Designing a minibinder against bacterial serine acetyltransferase

Target sequence: MINSYEAYMEYLNADKRALRVGDSFRDKFFHPIWKYQKLLRTLEYYMNCKRGFISKIVLLFLRYKFQKESIKLGFSISPNSCDMGLELGHYGDIIVNGKAKIGKNCTIAGAGILIGEDLKNPNAPTIGNNCYIGPGAKIIGNITIAEGTTIAANAVVIKNIIEPYTTYGGIPAKKISDKSVKQQ

Starting binder, 94 residues: MTVVDVLILIFKEIVKSKSEEDYAEPIEPLKHVLSVMEDDYEEEEDEDFDEEADKEFFEKALNIFEDYKKTGDIEKLKEQVKKLFKKANIDFDD

Predicted structure:
């Protein structure tokens, strides 16, 4: 959680590295994912840390801009759900329930991803650090995903994943490898 | 409330400030609002700017802040803001 100016800068730098943003003019002004993640982290900073009349006005402005950018890119991601080093891999529908917690250095690789509640289990997933979530994956329910897990494309994960640094795939998802695309 | 209205409010607080401690609070919001507007402007997605006058105001505001980043001269920033408001017919008492 961004709880200080120093944490805010740390989150920005971690996200910038995760997205591999360079210093080119193109990366400065034509990187829609980086634009979105800067706005996400700035909104989190104002929500968590800033007080006062001017800061409340700026917060309303940031919420408006964040909503517009979210709709434009197809993202439904609540502030304070994703830890630092987030890589949103592509625009397109990425839906992360506001009760979900996503650890550090996670990749949400592409479109068609849902991280959400089950009707019978009103809470959302807790995802460990250093996970890779493949395009089209569904991760549903009050479940825990161990650090370093790779979720293969189009996998449907409805049970806890306890063993770190493995790969799960299929419908319903089962372990398919003792290896992960993420390194320990 | 327009994006330019937010900038005007922040600038009014900067001009009203009387000590260096007072300056620090409104400067950070100015930075963040300008950064968000700059990202939109450079993408040439003009739908967030209501009028050409708003773009001109933003460009001048950005130049004032860029100069402040280089010099750290808050009194010069205040003078430049007062000139900008005078040219734009903006009253500090509103």
């Amino acid at each position: 959680m961004i709880n200080s100016y120093e944490a805010y800068m740390e989150y920005l730098n971690a996200d910038k590295r995760a997205l591999r943003v360079g210093d080119s003019f193109r990366d400065k002004f034509f990187h829609p994912i980086w634009k979105y993640q800067k706005l996400l982290r700035t909104l989190e900073y104002y929500m968590n840390c800033k007080r006062g009349f001017i800061s409340k006005i700026v917060l309303l402005f940031l919420r408006y801009k964040f909503q517009k950018e979210s709709i434009k890119l197809g993202f439904s991601i609540s502030p304070n759900s994703c830890d630092m080093g987030l890589e949103l891999g592509h625009y397109g529908d990425i839906i992360v329930n506001g009760k979900a917690k996503i650890g550090k250095n996670c990749t949400i690789a592409g479109a068609g991803i849902l991280i959400g509640e089950d009707l019978k289990n009103p809470n959302a997933p807790t995802i460990g650090n250093n996970c890779y979530i493949g395009p089209g994956a569904k991760i549903i329910g009050n479940i825990t995903i161990a650090e370093g897990t790779t979720i293969a494309a189009n996998a449907v994960v409805i049970k806890n994943i306890i063993e770190p640094y493995t790969t799960y795939g299929g419908i319903p998802a089962k372990k398919i490898s003792d290896k992960s695309v993420k390194q320990q | 409330m327009t994006v330019v209205d937010v900038l005007i409010l922040i600038f009014k607080e900067i001009v009203k400030s009387k000590s260096e401690e007072d300056y620090a609070e409104p400067i950070e919001p100015l930075k963040h609002v300008l950064s968000v507007m700059e990202d939109d402007y450079e993408e040439e997605e003009d739908e967030d700017f209501d009028e050409e006058a708003d773009k001109e105001f933003f460009e001048k505001a950005l130049n004032i802040f860029e100069d402040y980043k280089k010099t750290g001269d808050i009194e010069k920033l205040k003078e430049q803001v007062k000139k900008l408001f005078k040219k734009a017919n903006i009253d500090f008492d509103d």

The site was a largely helical face of the target. The binder's first helix lay against target I54, I57 and F61. Its second helix ran from target Y45, Y46 and K50, past V58 and F61, to a group of lysines (K35, K38, K65, K68 and K72), which also met the acidic loop following that helix. All structures and effects described here were computed, and none rests on a binding measurement. Each round was compared with the parent, the best design up to that point.

1. The first round combined E28->A + P29->V + D40->E + E43->V. Binder E28 had lain against target Y45, hydrogen-bonded to it and paired with K50, while P29 touched target I54. D40 formed salt bridges with target K35 and K65, close to the like-charged E69, and E43 with K35 and K72. Computed binding went down, and the set was dropped. The variant could not be placed reliably on the target. Removing two lysine-paired carboxylates may have contributed, but no single mutation could be blamed.

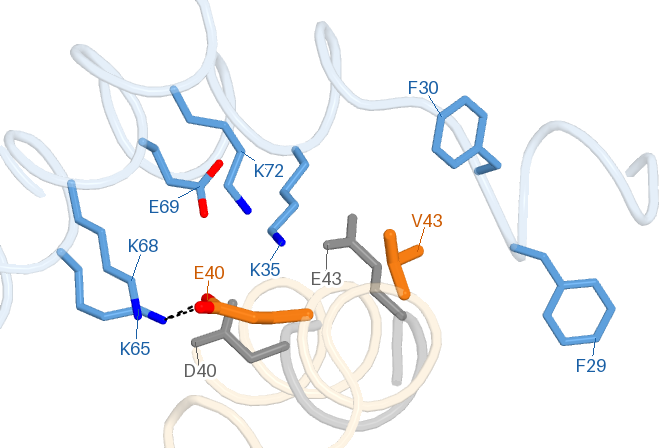
D40->E and E43->V near target K35, K65, E69 and K72, with old side chains in gray, new ones in orange and target residues in blue. Here and below, any dashes link polar atoms that lie close in one sampled model; the text follows the consensus of the predictions, so the two can differ.

2. D39->P replaced a second-helix aspartate that rested on target K35 and formed a salt bridge with K38. The mutation was predicted to be deleterious, and the parent stayed. No dependable pose emerged. Proline lacks both the charge and a backbone amide hydrogen, so it could have cost the salt bridge and distorted the helix as well.

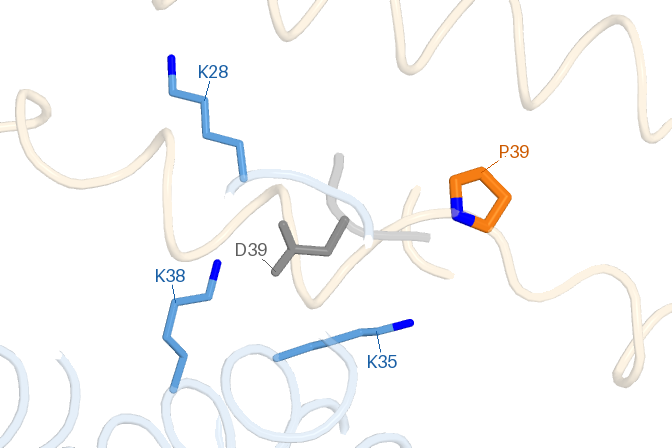
D39->P, laid onto the parent's pose, with target K28, K35 and K38.

3. E42->M changed a residue near the end of the second helix that had no consistent contact with the target. Computed binding went up sharply, and this became the parent. M42 packed against target F29. Elsewhere, binder V36 reached target L39, and binder E45 paired with K35 while coming close to E69. A flexible, nonpolar methionine probably suited the phenylalanine ring far better than a carboxylate, which is costly to strip of water.

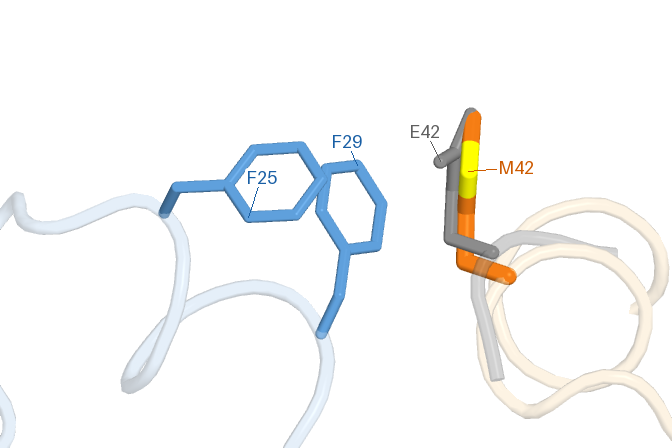
E42->M beside target F25 and F29.

4. E28->D shortened the binder glutamate that packed against target Y5 and Y45, hydrogen-bonded to Y45 and paired with K50. The prediction was strongly deleterious, so E28 stayed. D28 held the K50 salt bridge but lost both tyrosines. Binder H32 also left target T42, V36 left F61, and V6 moved from I57 to F61. With these neighbours, the shorter side chain apparently could not serve the lysine and the tyrosines at once.

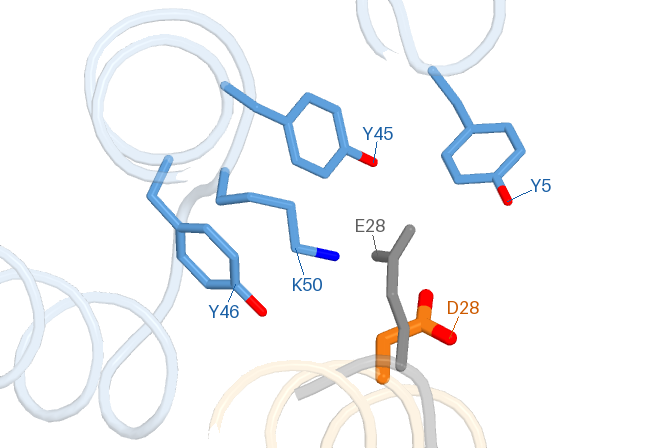
E28->D with target Y5, Y45, Y46 and K50.

5. D39->Q returned to the binder aspartate that lay on target K35 and paired with K38. Computed binding went down steeply, and the mutation was discarded. Again the pose was too uncertain to read. Glutamine is comfortable in a helix, so this result and the proline one together suggested that the short, negatively charged side chain itself mattered.

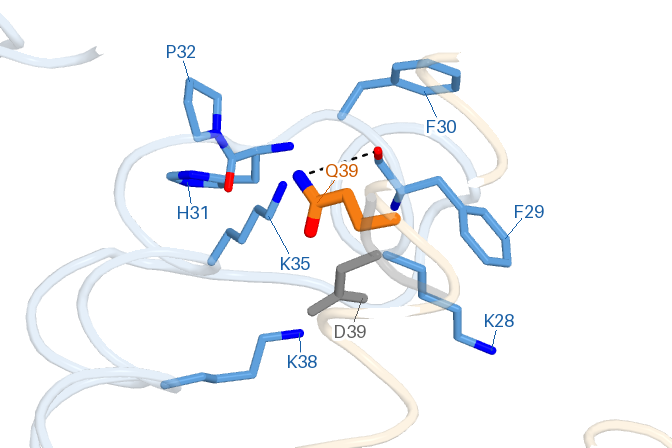
D39->Q among target K28, F29, F30, K35 and K38.

6. This round made I10->M + P29->I + E38->S + D40->S. In the parent, I10 of the first helix only grazed target I54 and V58, P29 touched I54, E38 lay against F29, and D40 bridged K35 and K65 near E69. The combination was predicted to be highly deleterious and was not kept. With no trustworthy placement, the causes could not be separated. Serine has no charge to offer the lysines and is a poor helix former, so the two serines were plausible suspects.

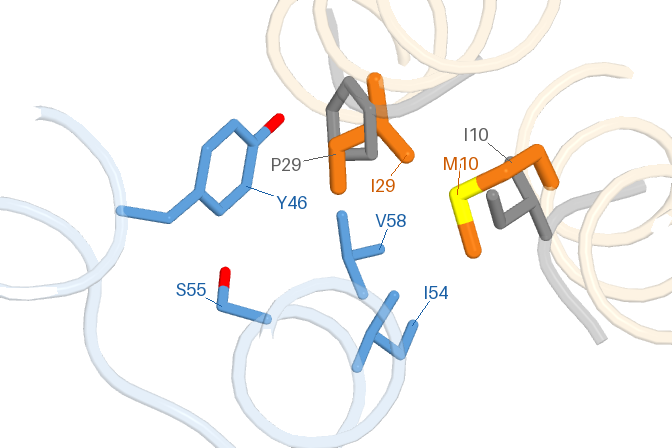
P29->I and I10->M near target Y46, I54, S55 and V58.

7. E25->D shortened a second-helix residue that made no lasting contact with the target. Computed binding went down, leaving the parent in place. D25 found no partner either, and the only new contact was between binder V6 and target F61. The contacts did not explain the loss.

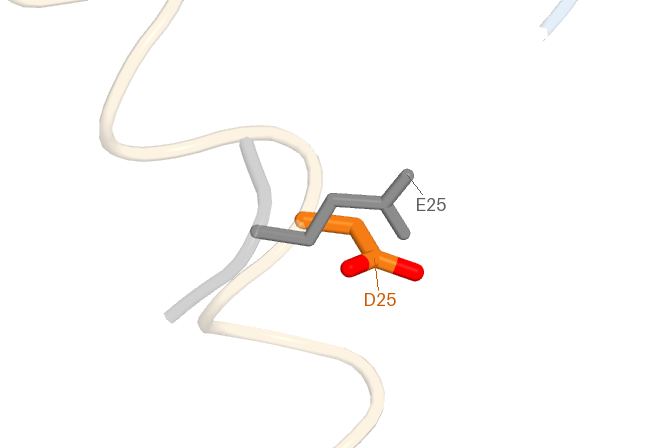
E25->D, with no target residue close enough to be drawn.

8. Next came E25->D + E28->D + P29->D + E44->G. Binder E25 and the loop residue E44 had no regular partners, E28 engaged target Y5, Y45 and K50, and P29 touched I54. Together the mutations were predicted to be beneficial, and all four passed into the new parent. D29 hydrogen-bonded to target Y46 and S55 and packed against them and V58. D25 also hydrogen-bonded to S55, D28 did so to Y45, and all three aspartates paired with K50. G44 made no steady contact. Binder K31 gained a hydrogen bond to target Y5, while H32 lost its bond to Y46 and V6 left I57. Since E25->D and E28->D had each lowered computed binding alone, context evidently mattered. D29 may have organized a polar network around K50 in which the shorter side chains fitted, although neither it nor G44 was tested separately.

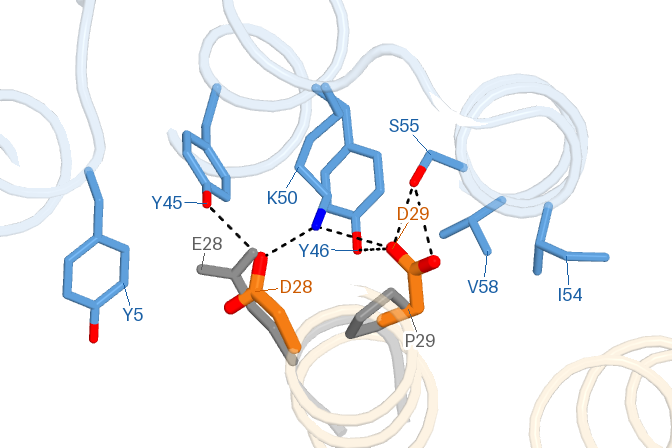
P29->D and E28->D with target Y45, Y46, K50, S55 and V58.

9. V3->N put a polar amide near the start of the first helix, where valine had rested on target F61. The effect was predicted to be neutral, and the parent was retained. N3 still lay against F61, suggesting that this contact did not need valine's branched, nonpolar shape.

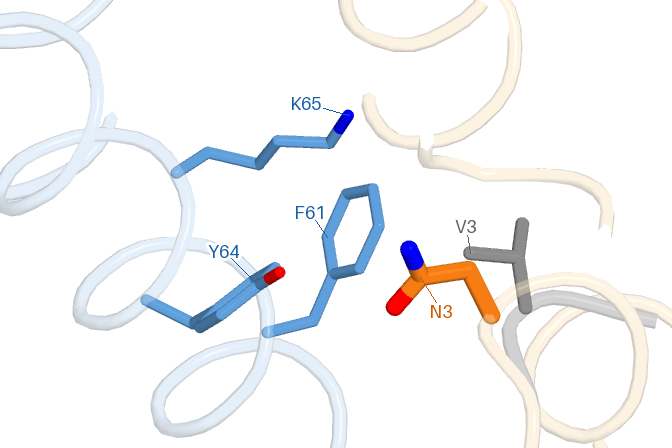
V3->N beside target F61, Y64 and K65.

10. D25->E restored the original glutamate where the binder's aspartate now paired with target K50 and hydrogen-bonded to S55. Computed binding barely moved, so D25 stayed. E25 kept the S55 bond and exchanged the salt bridge for a hydrogen bond to the backbone of target G52. The trade seemed roughly even, perhaps because binder D28 and D29 still attended to K50.

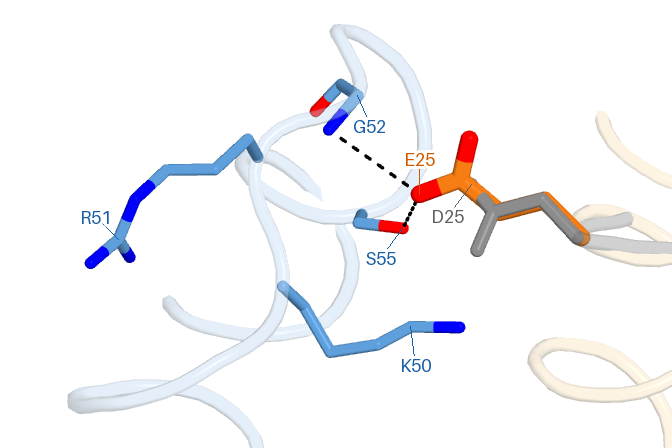
D25->E near target K50, G52 and S55.

11. The mutations here were H32->N + V33->R + E38->Q + E47->K. Binder H32 had nestled among target Y8, T42, Y45 and Y46, with a hydrogen bond to Y8. V33 packed on V58 and F61, E38 on F29, and E47 in the loop paired with K68. Predicted to be deleterious, the set was left behind. N32 kept the hydrogen bond but no longer packed on Y8 or Y45, R33 lost V58, Q38 stayed on F29, and K47 had no partner. Binder V3, V36 and M37 all came off target F61, although V6 reached it, D28 settled against Y45 and M42 met F25. Thinner central packing and the charge reversal beside K68 could each have contributed.

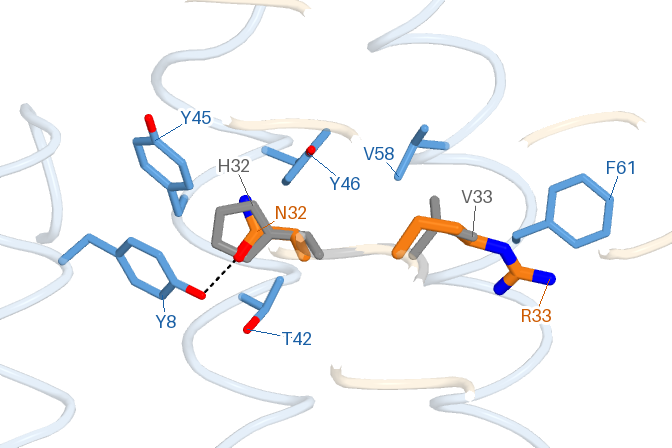
H32->N and V33->R with target Y8, T42, Y45, Y46, V58 and F61.

12. I10->Y placed an aromatic ring where the binder's isoleucine had just brushed target I54 and V58. Computed binding went down by a large margin, and I10 was kept. Y10 did pack on both residues and hydrogen-bonded to the I54 backbone, but binder D25 lost its links to K50 and S55. The bulky ring may have disturbed the fit at this end of the site, costing more than its own contacts supplied.

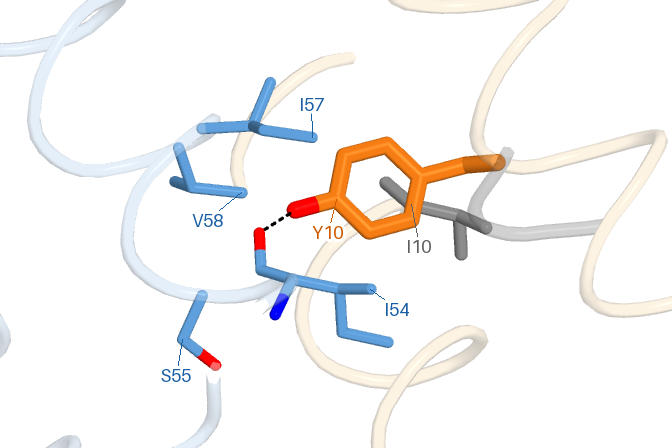
I10->Y against target I54, S55, I57 and V58.

13. E43->Q removed the charge from a residue at the end of the second helix that lay on target K35 and formed a salt bridge with it. This was predicted to be neutral and was not carried forward. Q43 hydrogen-bonded to K35 and the backbone of F29, and packed on F30. Binder D48 gained a hydrogen bond to target Y64, while E45 approached the like-charged E69 and E13 left I54. The new bonds probably made up for the lost ion pair.

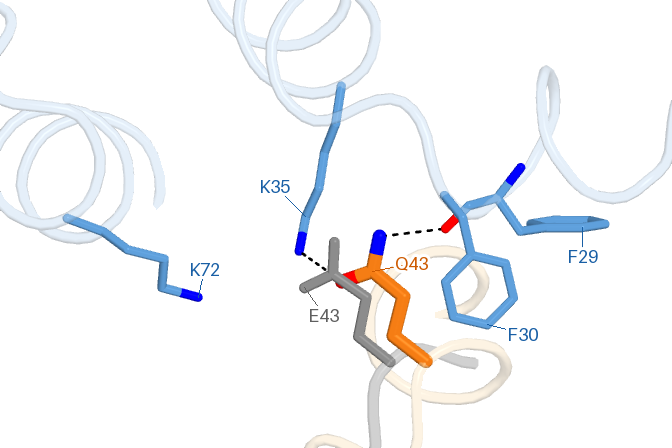
E43->Q with target F29, F30, K35 and K72.

14. E13->D shortened a first-helix glutamate that leaned on target I54. Computed binding stayed about level, and the parent stood. D13 still touched I54, and binder E45 again drew near target E69. Side-chain length seemed to matter little for this contact.

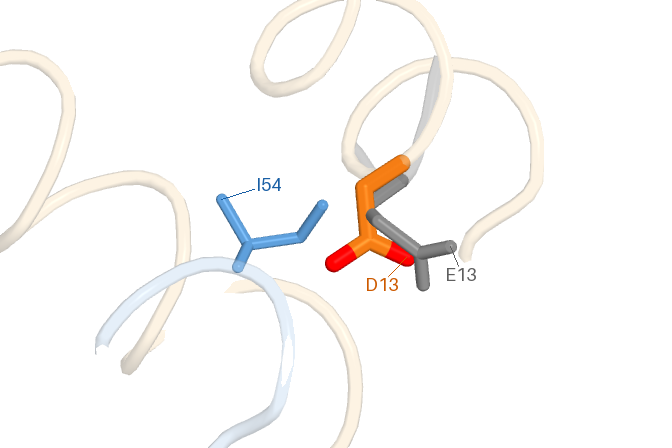
E13->D beside target I54.

15. V3->A trimmed the binder valine that rested on target F61. Computed binding went up, and the mutation was adopted. A3 still touched F61. Binder E47 now packed against target K68, while M37 left F61 and E43 came close to E69. Alanine's small size and strong helix preference might have let the first helix sit more comfortably, but the contacts gave no clear explanation.

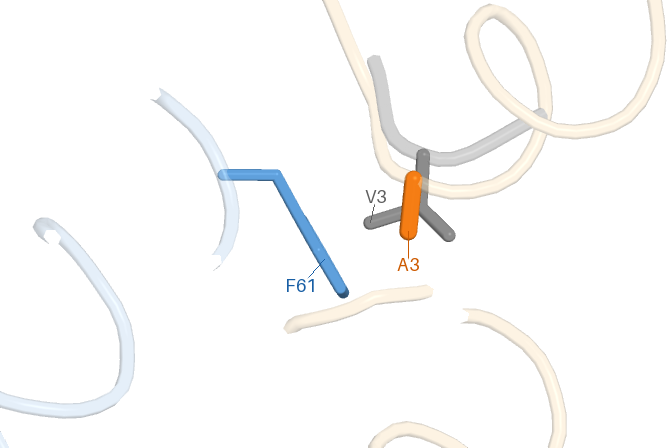
V3->A against target F61.

The best design overall came from round 15 and carried V3->A + E25->D + E28->D + P29->D + E42->M + E44->G. Its computed binding was far above that of the start, and its interface was predicted with confidence.

Final binder: MTAVDVLILIFKEIVKSKSEEDYADPIDDLKHVLSVMEDDYMEGEDEDFDEEADKEFFEKALNIFEDYKKTGDIEKLKEQVKKLFKKANIDFDD

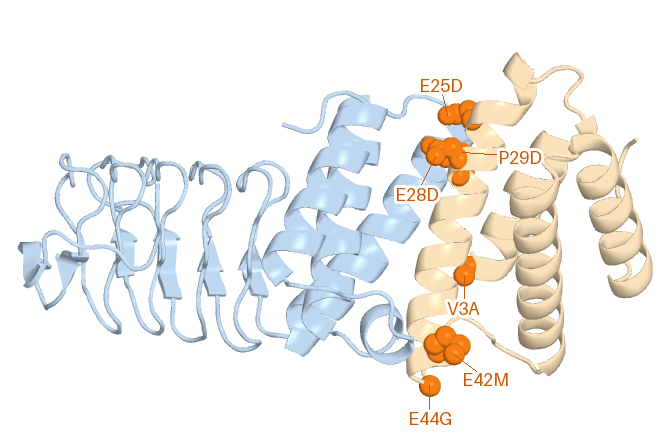
The final complex, with the target in pale blue, the binder in pale orange and the side chains that differ from the start as orange spheres.

The predictions favored a binder whose second helix carried most of the interface, with different chemistry along its length. At one end, acidic residues at binder positions 25, 28 and 29 met target K50 and the hydroxyls of Y45, Y46 and S55. Aspartates there were favored as a group, with glutamate equally acceptable at 25. In the middle, binder H32 sat among the target's tyrosines, and V33 and V36 covered V58, F61 and L39, though none was tested alone. At the far end, the predictions favored aspartate at 39 for target K38 and methionine at 42 for F25 and F29, the one single mutation with a large computed gain. Binder D40 and the acidic loop complemented the remaining lysines, while position 43 also accepted glutamine. On the first helix, alanine was preferred at 3, and either acidic residue served at 13.

The changes to avoid, by these predictions, were proline or glutamine at binder position 39, a bulky tyrosine at 10, and shortening 25 or 28 in isolation. Combinations that removed acidic partners of the target's lysines also fared poorly, although the blame within each remained uncertain.